The target was a UPF0033 domain-containing protein from Pseudomonadota.

Target sequence: MSRSNARTERGRRWYVGDRLHVDVRGLPCPEPLVAVLRLIDGGEAGDGLTALVSQEPLLLYPELDARGWRHRMVTPAADMPLRDGEVLLEIQRGPA

Starting minibinder sequence: LSFEERIFYLEVSRKDAEGFLAGYKRAYEKYRGVSAKKKRFMEGFIKVMQEAIDDENFEDFKLYLRLALRLQELVLALAAAQ

Predicted starting complex, target first:
């Protein structure tokens, strides 16, 4: 971790309660996928996170499956309007 | 095991990673712009794979290669179906 400042940029992150949220819109492919997977693999996501992405991240889903995590697209709250193609993705650890 | 799962178990040296990345760059150069979006995706994969090699993080390299090949397989399969 000693020299990769640009590589450690992961979009904006915040918490709603205990649930991590990350906004990776505008990041070039594959950085949105990498950011989400690093949060999961590093343990920062706990049992789940919500990700705001520029488009449905189909390449992410097999990696979630391999890790035992599940996902679903959700309707955003009225104060979080999405642009065309953008999705809000709930990602959580699957049942043991 | 699926091809993607087998990549998780491969041991990848720097020389292997450099060879895989060189091959991916050649595929990128031969692609005649199937779409501008696809070319930008390949450029992004080239960047992160090179960064993983520079950091000697070959587990990250394997992840990036797997994602890149999954996308490439879809494109090649579509091209072969014409």
């Amino acid at each position: 971790m000693s020299r990769s400042n640009a590589r450690t940029e992961r979009g904006r992150r915040w918490y709603v309660g205990d649930r991590l949220h990350v906004d990776v819109r505008g990041l070039p492919c594959p950085e949105p996928l990498v950011a989400v997977l690093r949060l999961i693999d590093g343990g920062e996501a706990g049992d789940g996170l919500t990700a705001l992405v520029s488009q449905e991240p189909l390449l992410l889903y097999p990696e979630l499956d391999a890790r035992g995590w599940r996902h679903r697209m959700v309707t955003p709250a009225a104060d979080m309007p999405l642009r065309d193609g953008e999705v809000l993705l709930e990602i959580q650890r699957g049942p043991a | 095991l699926s091809f993607e799962e087998r990549i998780f178990y491969l041991e990848v040296s720097r020389k292997d990673a450099e060879g895989f990345l060189a091959g991916y760059k050649r595929a990128y150069e031969k692609y005649r712009g199937v779409s501008a979006k696809k070319k930008r995706f390949m450029e992004g994969f080239i960047k992160v794979m090179q960064e993983a090699i520079d950091d000697e993080n070959f587990e990250d390299f394997k992840l990036y290669l797997r994602l890149a090949l999954r996308l490439q397989e879809l494109v090649l399969a579509l091209a072969a179906a014409q």

Nothing here was measured; every structure and every effect on binding is a computed prediction.

## Mutant 1

Following mutation of binder Leu67 to Ser, the design was predicted to bind less tightly than the starting sequence, which served as the first reference. Leu67, in helix 4, had packed against the target's Leu33 and Glu63. The mutant could not be placed reliably, but a small polar serine probably left that space unfilled.

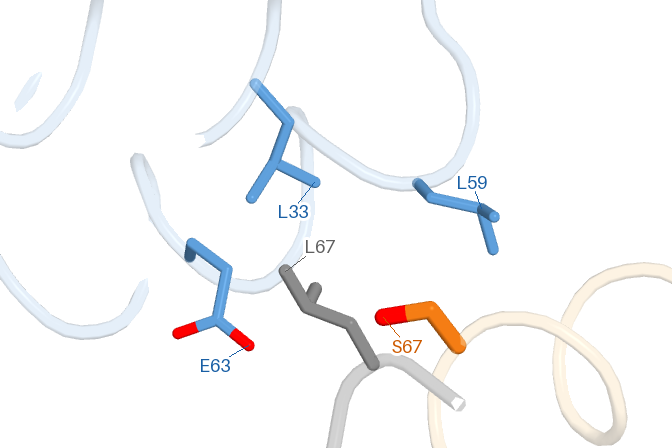
Leu67 to Ser, with the old side chain in gray, the new one in orange, and target Leu33, Leu59 and Glu63 in blue. In every panel, a dashed line is a polar contact in that particular model; some don't hold up in repeat predictions, and the text doesn't count them.

## Mutant 2

With Tyr64 to Ile and Leu71 to Tyr engineered into helix 4, the binder was predicted to be an essentially unchanged partner, and neither mutation was kept. Ile64 still touched target Val34 but lacked tyrosine's hydrogen bond to target Arg38, while Tyr71 took over the contact with target Leu59. Preserved packing at both positions may explain the tie.

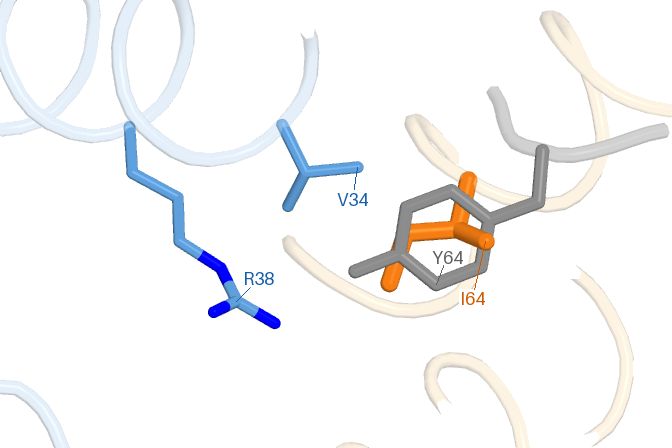
Tyr64 to Ile, beside target Val34 and Arg38.

## Mutant 3

Predicted binding after Leu10 to Met was about the same, so the reference stood. Neither side chain at this binder loop position made lasting contact with the target.

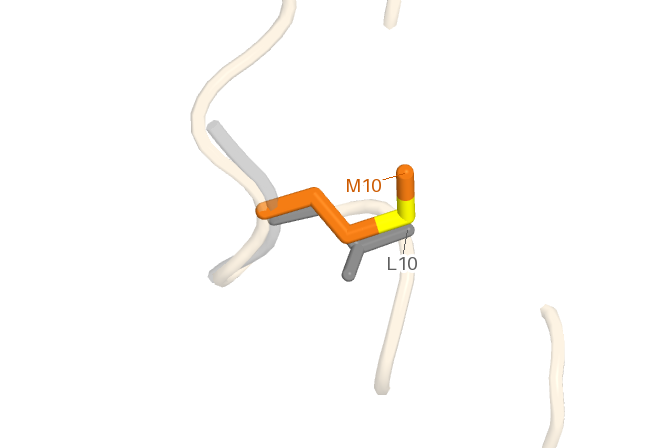
Leu10 to Met, with the old binder overlaid on the new pose and no target residue close enough to draw.

## Mutant 4

The binder with Phe8 to Arg and Phe41 to Gln was predicted to outbind the reference by a wide margin, and became the new reference. In helix 1, Phe8 had made no consistent contact, whereas Arg8 formed a salt bridge with target Glu63, despite lying near the positive target Arg67. In helix 3, Gln41 rested on target Cys29 as phenylalanine had.

Among other shifts, binder Phe45 reached target Leu59, and binder Lys47 lost its salt bridge to target Glu31. The added charge pair at Glu63 is a plausible source of the gain, although neither mutation was tested alone.

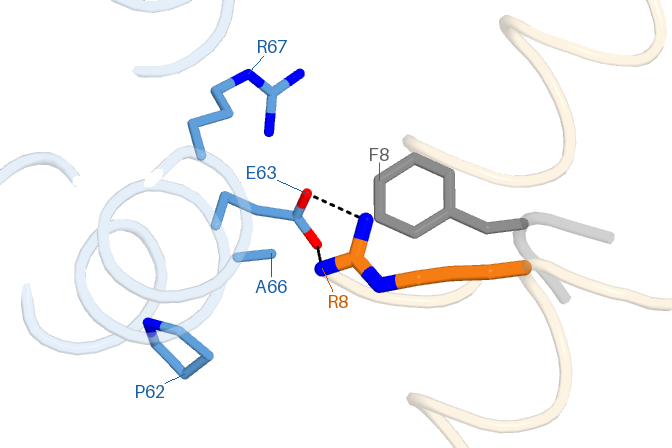
Phe8 to Arg, with target Pro62, Glu63, Ala66 and Arg67.

## Mutant 5

The predicted effect of Arg66 to Tyr and Leu74 to Met, both in helix 4, was a large reduction in binding against the new reference. Arg66 had formed a salt bridge with target Glu63, while Leu74 had only grazed target Leu59. No dependable pose emerged, so blaming the lost charge remains an inference.

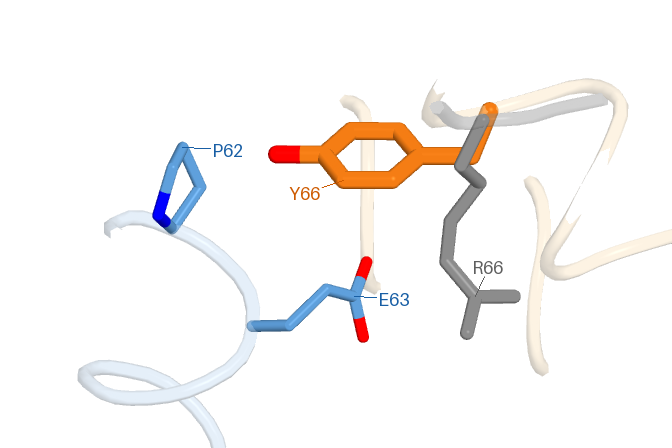
Arg66 to Tyr, overlaid on the earlier pose near target Pro62 and Glu63.

## Mutant 6

Following Tyr64 to Phe and Arg66 to Met, the binder was expected to bind far less tightly. Its placement was uncertain. Phenylalanine could in principle preserve the packing against target Val34, but neutral methionine cannot form a salt bridge with target Glu63, which again cast suspicion on position 66.

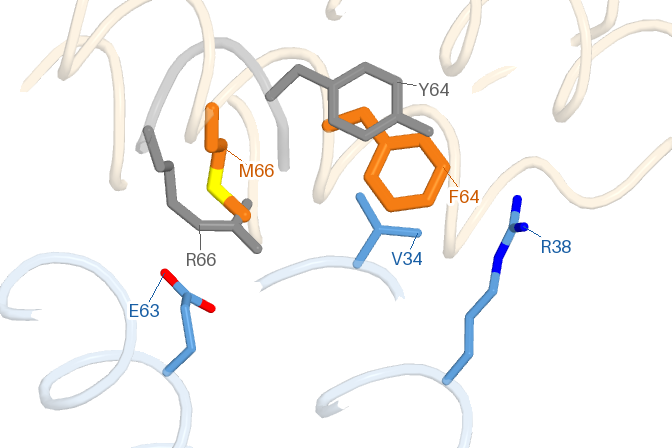
Tyr64 to Phe and Arg66 to Met, with target Val34, Arg38 and Glu63.

## Mutant 7

With Val48 to Leu built into helix 3, the binder was modelled as a looser partner. Leucine still met target Pro30, but binder Phe45 lost target Cys29 and Leu59, and binder Lys37 lost its hydrogen bond to target Gln55. The longer side chain may have disturbed the fit of its neighbours.

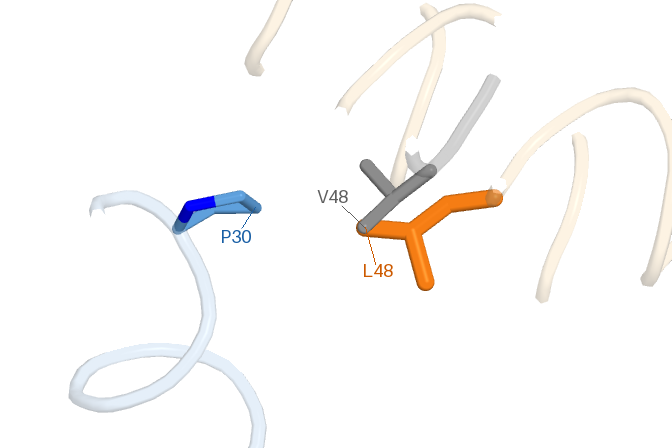
Val48 to Leu, against target Pro30.

## Mutant 8

Computed binding after Leu71 to Ile was much weaker. Leucine had packed against target Leu59, whereas isoleucine found no stable contact, and binder Leu67 also let go of Leu59. The two side chains are isomers, so shape probably mattered: isoleucine branches closer to the backbone.

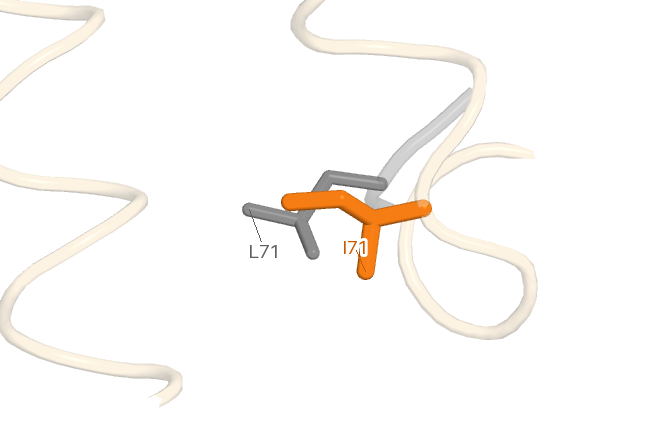
Leu71 to Ile, with the old binder overlaid on the new pose and no target residue near enough to show.

## Mutant 9

The binder with Glu5 to Lys roughly matched the reference in predicted binding and was not carried forward. This helix 1 mutation removed a negative charge near target Glu63, but lysine found no regular partner. The repulsion had apparently cost little.

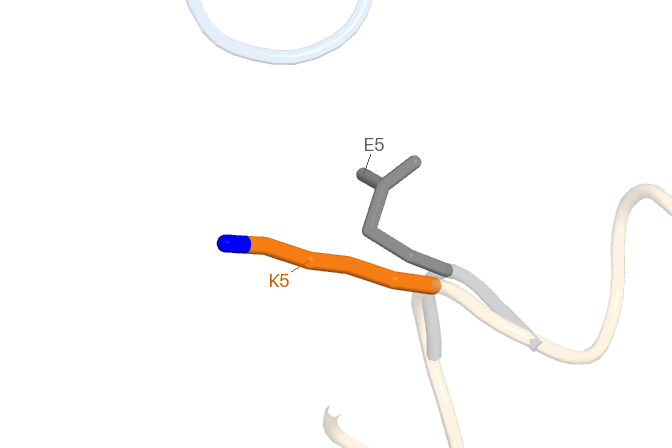
Glu5 to Lys, with the old binder superimposed on the new pose and no target residue within drawing range.

## Mutant 10

The computed effect of Arg8 to Leu and Leu74 to Phe was a steep drop in binding. Leu8 gave up the salt bridge to target Glu63, and Phe74 lost even the glancing contact with target Leu59. This fitted a useful role for Arg8 without isolating it.

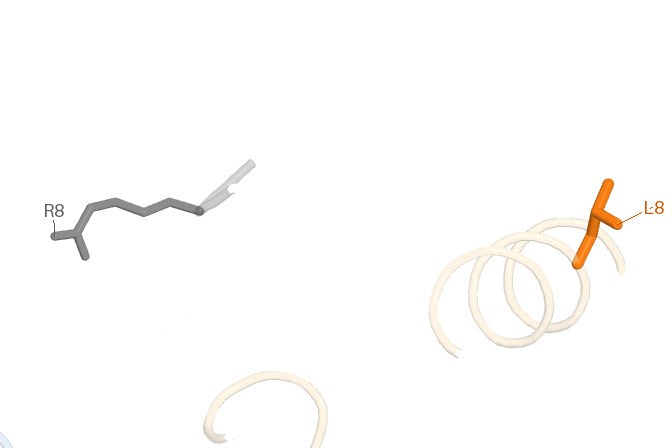
Arg8 to Leu, with the old binder overlaid on the new pose and no target residue close enough to draw.

## Mutant 11

Following Tyr64 to Glu and Arg70 to Lys, the binder was predicted to hold the target far less tightly. In the reference, Tyr64 covered target Val34, while Arg70, also in helix 4, lay against target Pro62 and Glu63 and formed a salt bridge with the latter. The mutant had no trustworthy pose. A charge facing valine and the loss of arginine's broad tip could each have hurt.

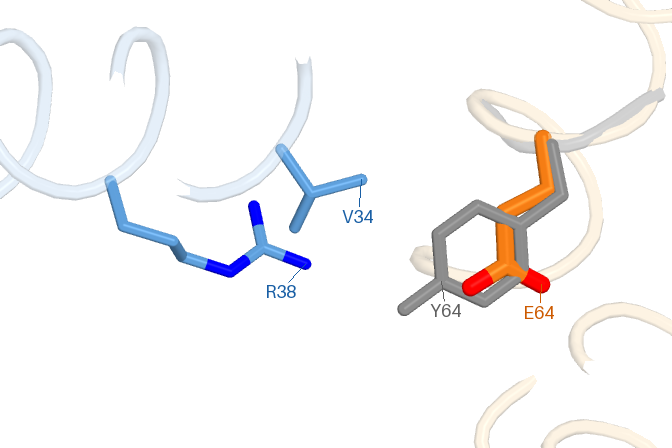
Tyr64 to Glu, overlaid on the earlier pose beside target Val34 and Arg38.

## Mutant 12

With Lys39 to Ala engineered into helix 3, the binder was predicted to be a much tighter partner. It became the reference, retaining Arg8 and Gln41. Neither lysine nor alanine consistently touched the target, so the contacts did not explain the gain. Alanine favors helices and might have steadied this one.

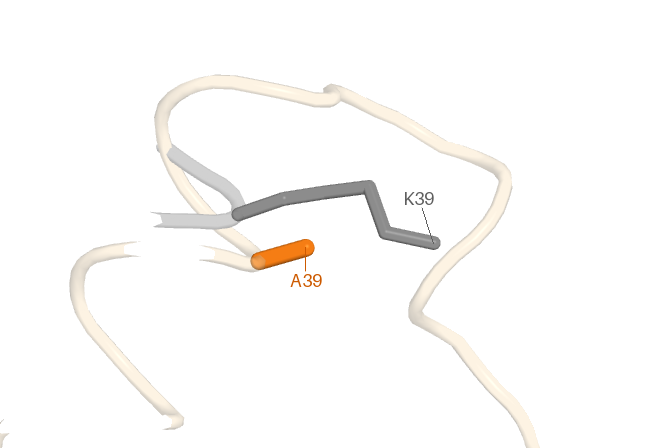
Lys39 to Ala, with no target residue near enough to show.

## Mutant 13

Predicted binding after Arg8 to Tyr and Tyr64 to Gln was far weaker than for this new reference. The mutations removed a positive charge paired with target Glu63 and a ring resting on target Val34. Without a reliable pose, their contributions remained unclear.

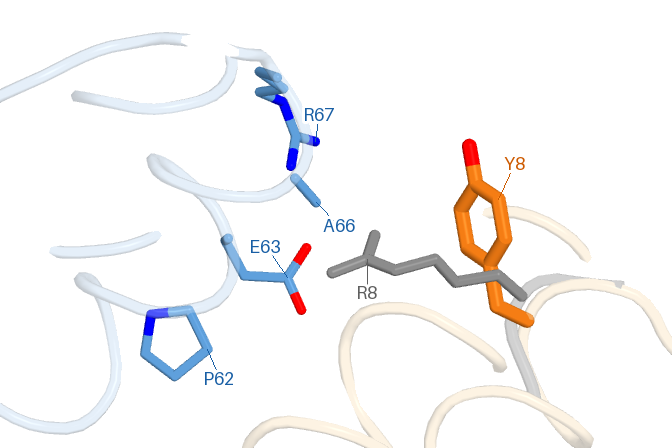
Arg8 to Tyr, overlaid on the earlier pose with target Pro62, Glu63, Ala66 and Arg67.

## Mutant 14

The binder with Arg70 to Lys alone fell far short of the reference in predicted binding. Lysine packed against target Leu59 and Pro62 but made no salt bridge to target Glu63, and binder Leu63 lost touch with target Leu37. Positive charge alone seemed insufficient; arginine's reach and its several hydrogen bond donors probably mattered.

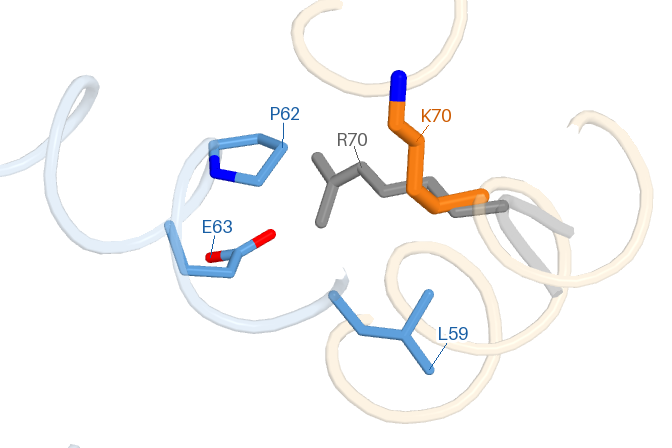
Arg70 to Lys, with target Leu59, Pro62 and Glu63.

## Mutant 15

The effect of Val48 to Leu, now in the Ala39 background, was a large reduction in predicted binding. Contact with target Pro30 again survived, but this time binder Leu67 lost target Leu33. In both backgrounds, extra bulk here appeared to cost packing elsewhere.

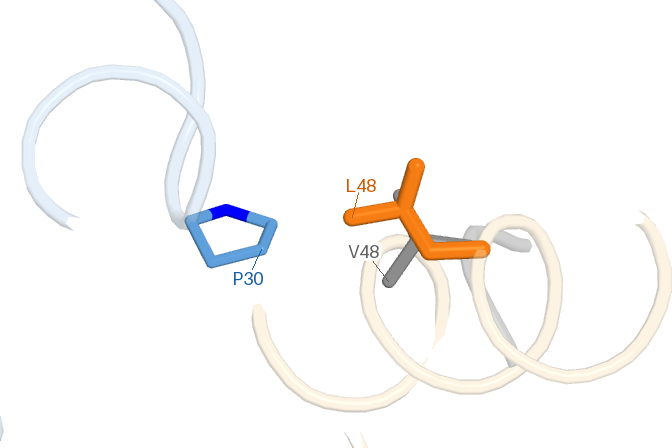
Val48 to Leu, next to target Pro30.

## Mutant 16

Following Gly44 to Trp and Leu74 to Phe, the binder was expected to bind much less tightly. Gly44, in helix 3, had only brushed target Cys29 and Pro30. Tryptophan packed against target Pro28 and Cys29, and Phe74 against target Leu59, but the binder moved. Although other contacts formed, its Lys37, Gln41 and Leu63 lost target Gln55, Cys29 and Leu37, respectively. The large rings may have pushed it out of a better fit.

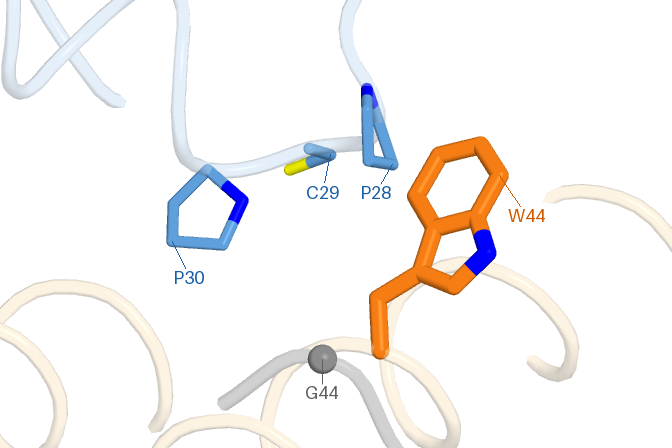
Gly44 to Trp, with target Pro28, Cys29 and Pro30.

## Mutant 17

With Arg66 to Lys introduced, the binder was modelled as a far looser partner. Lysine kept the salt bridge to target Glu63 and packed against it, but binder Arg8 lost its own bridge, and binder Leu63 its packing, at that glutamate. This suggested that the side chains around Glu63 depended on one another's geometry.

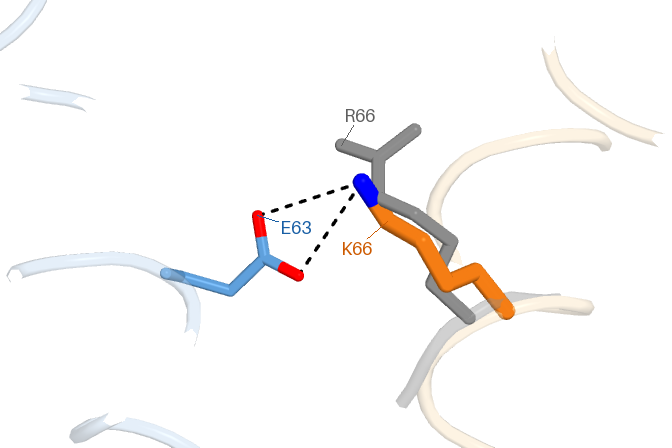
Arg66 to Lys, beside target Glu63.

## Mutant 18

Computed binding after Arg66 to Gly and Arg70 to Ala was much weaker. Both helix 4 arginines that had paired with target Glu63 were gone, and no reliable placement was found. The missing salt bridges were the likely cause, and glycine may also have loosened the helix.

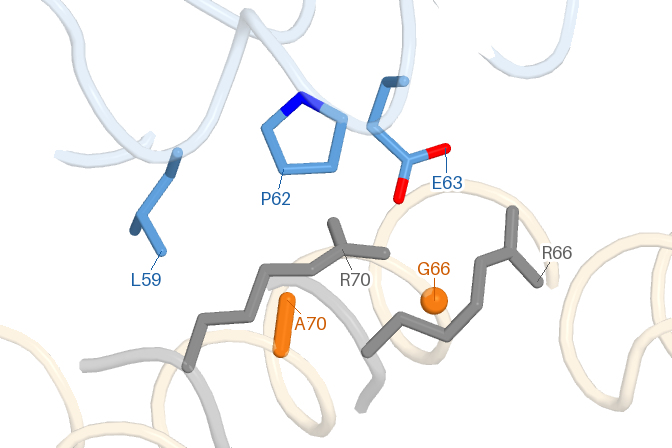
Arg66 to Gly and Arg70 to Ala, with target Leu59, Pro62 and Glu63.

## What the predictions favored

The best design was mutant 12, carrying Phe8 to Arg, Lys39 to Ala and Phe41 to Gln. It was predicted to bind far better than the start, with a confidently modelled interface.

Final sequence: LSFEERIRYLEVSRKDAEGFLAGYKRAYEKYRGVSAKKARQMEGFIKVMQEAIDDENFEDFKLYLRLALRLQELVLALAAAQ

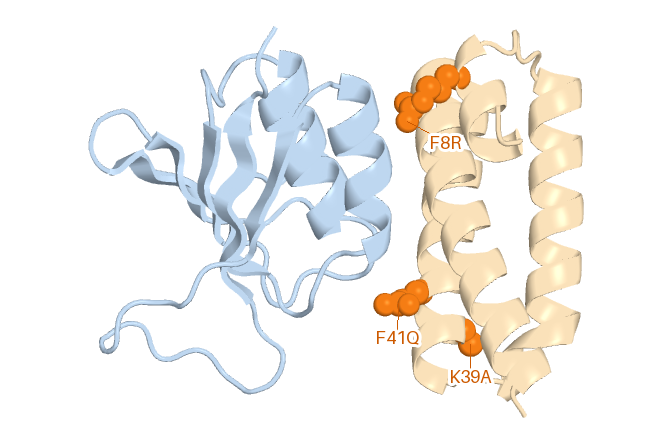
The final complex, with the target in pale blue, the binder in pale orange, and its mutated side chains Arg8, Ala39 and Gln41 as orange spheres.

The predictions favored arginines at binder positions 8, 66 and 70, all paired with target Glu63. Beside them, they favored closely fitted nonpolar side chains: binder Phe45 on target Cys29, Pro30 and Leu59, Val48 on target Pro30, Leu63 on target Leu37, Tyr64 on target Val34, Leu67 on target Leu33 and Leu59, and Leu71 on target Leu59. Ile64 and Tyr71 were tolerated as a pair in the starting design. Binder Lys37, Gln41 and Asp60 completed the interface at target Gln55, Cys29 and Arg38, respectively, and alanine was preferred to lysine at position 39, outside the contacts.

The predictions argued against lysine at binder position 66 or 70, serine at 67, leucine at 48 and isoleucine at 71. Replacing Arg8, putting Glu or Gln at 64, and adding large rings at 44 or 74 also fared poorly, though only in double mutants. At this site, side-chain shape appeared to matter even when charge or hydrophobic character was conserved.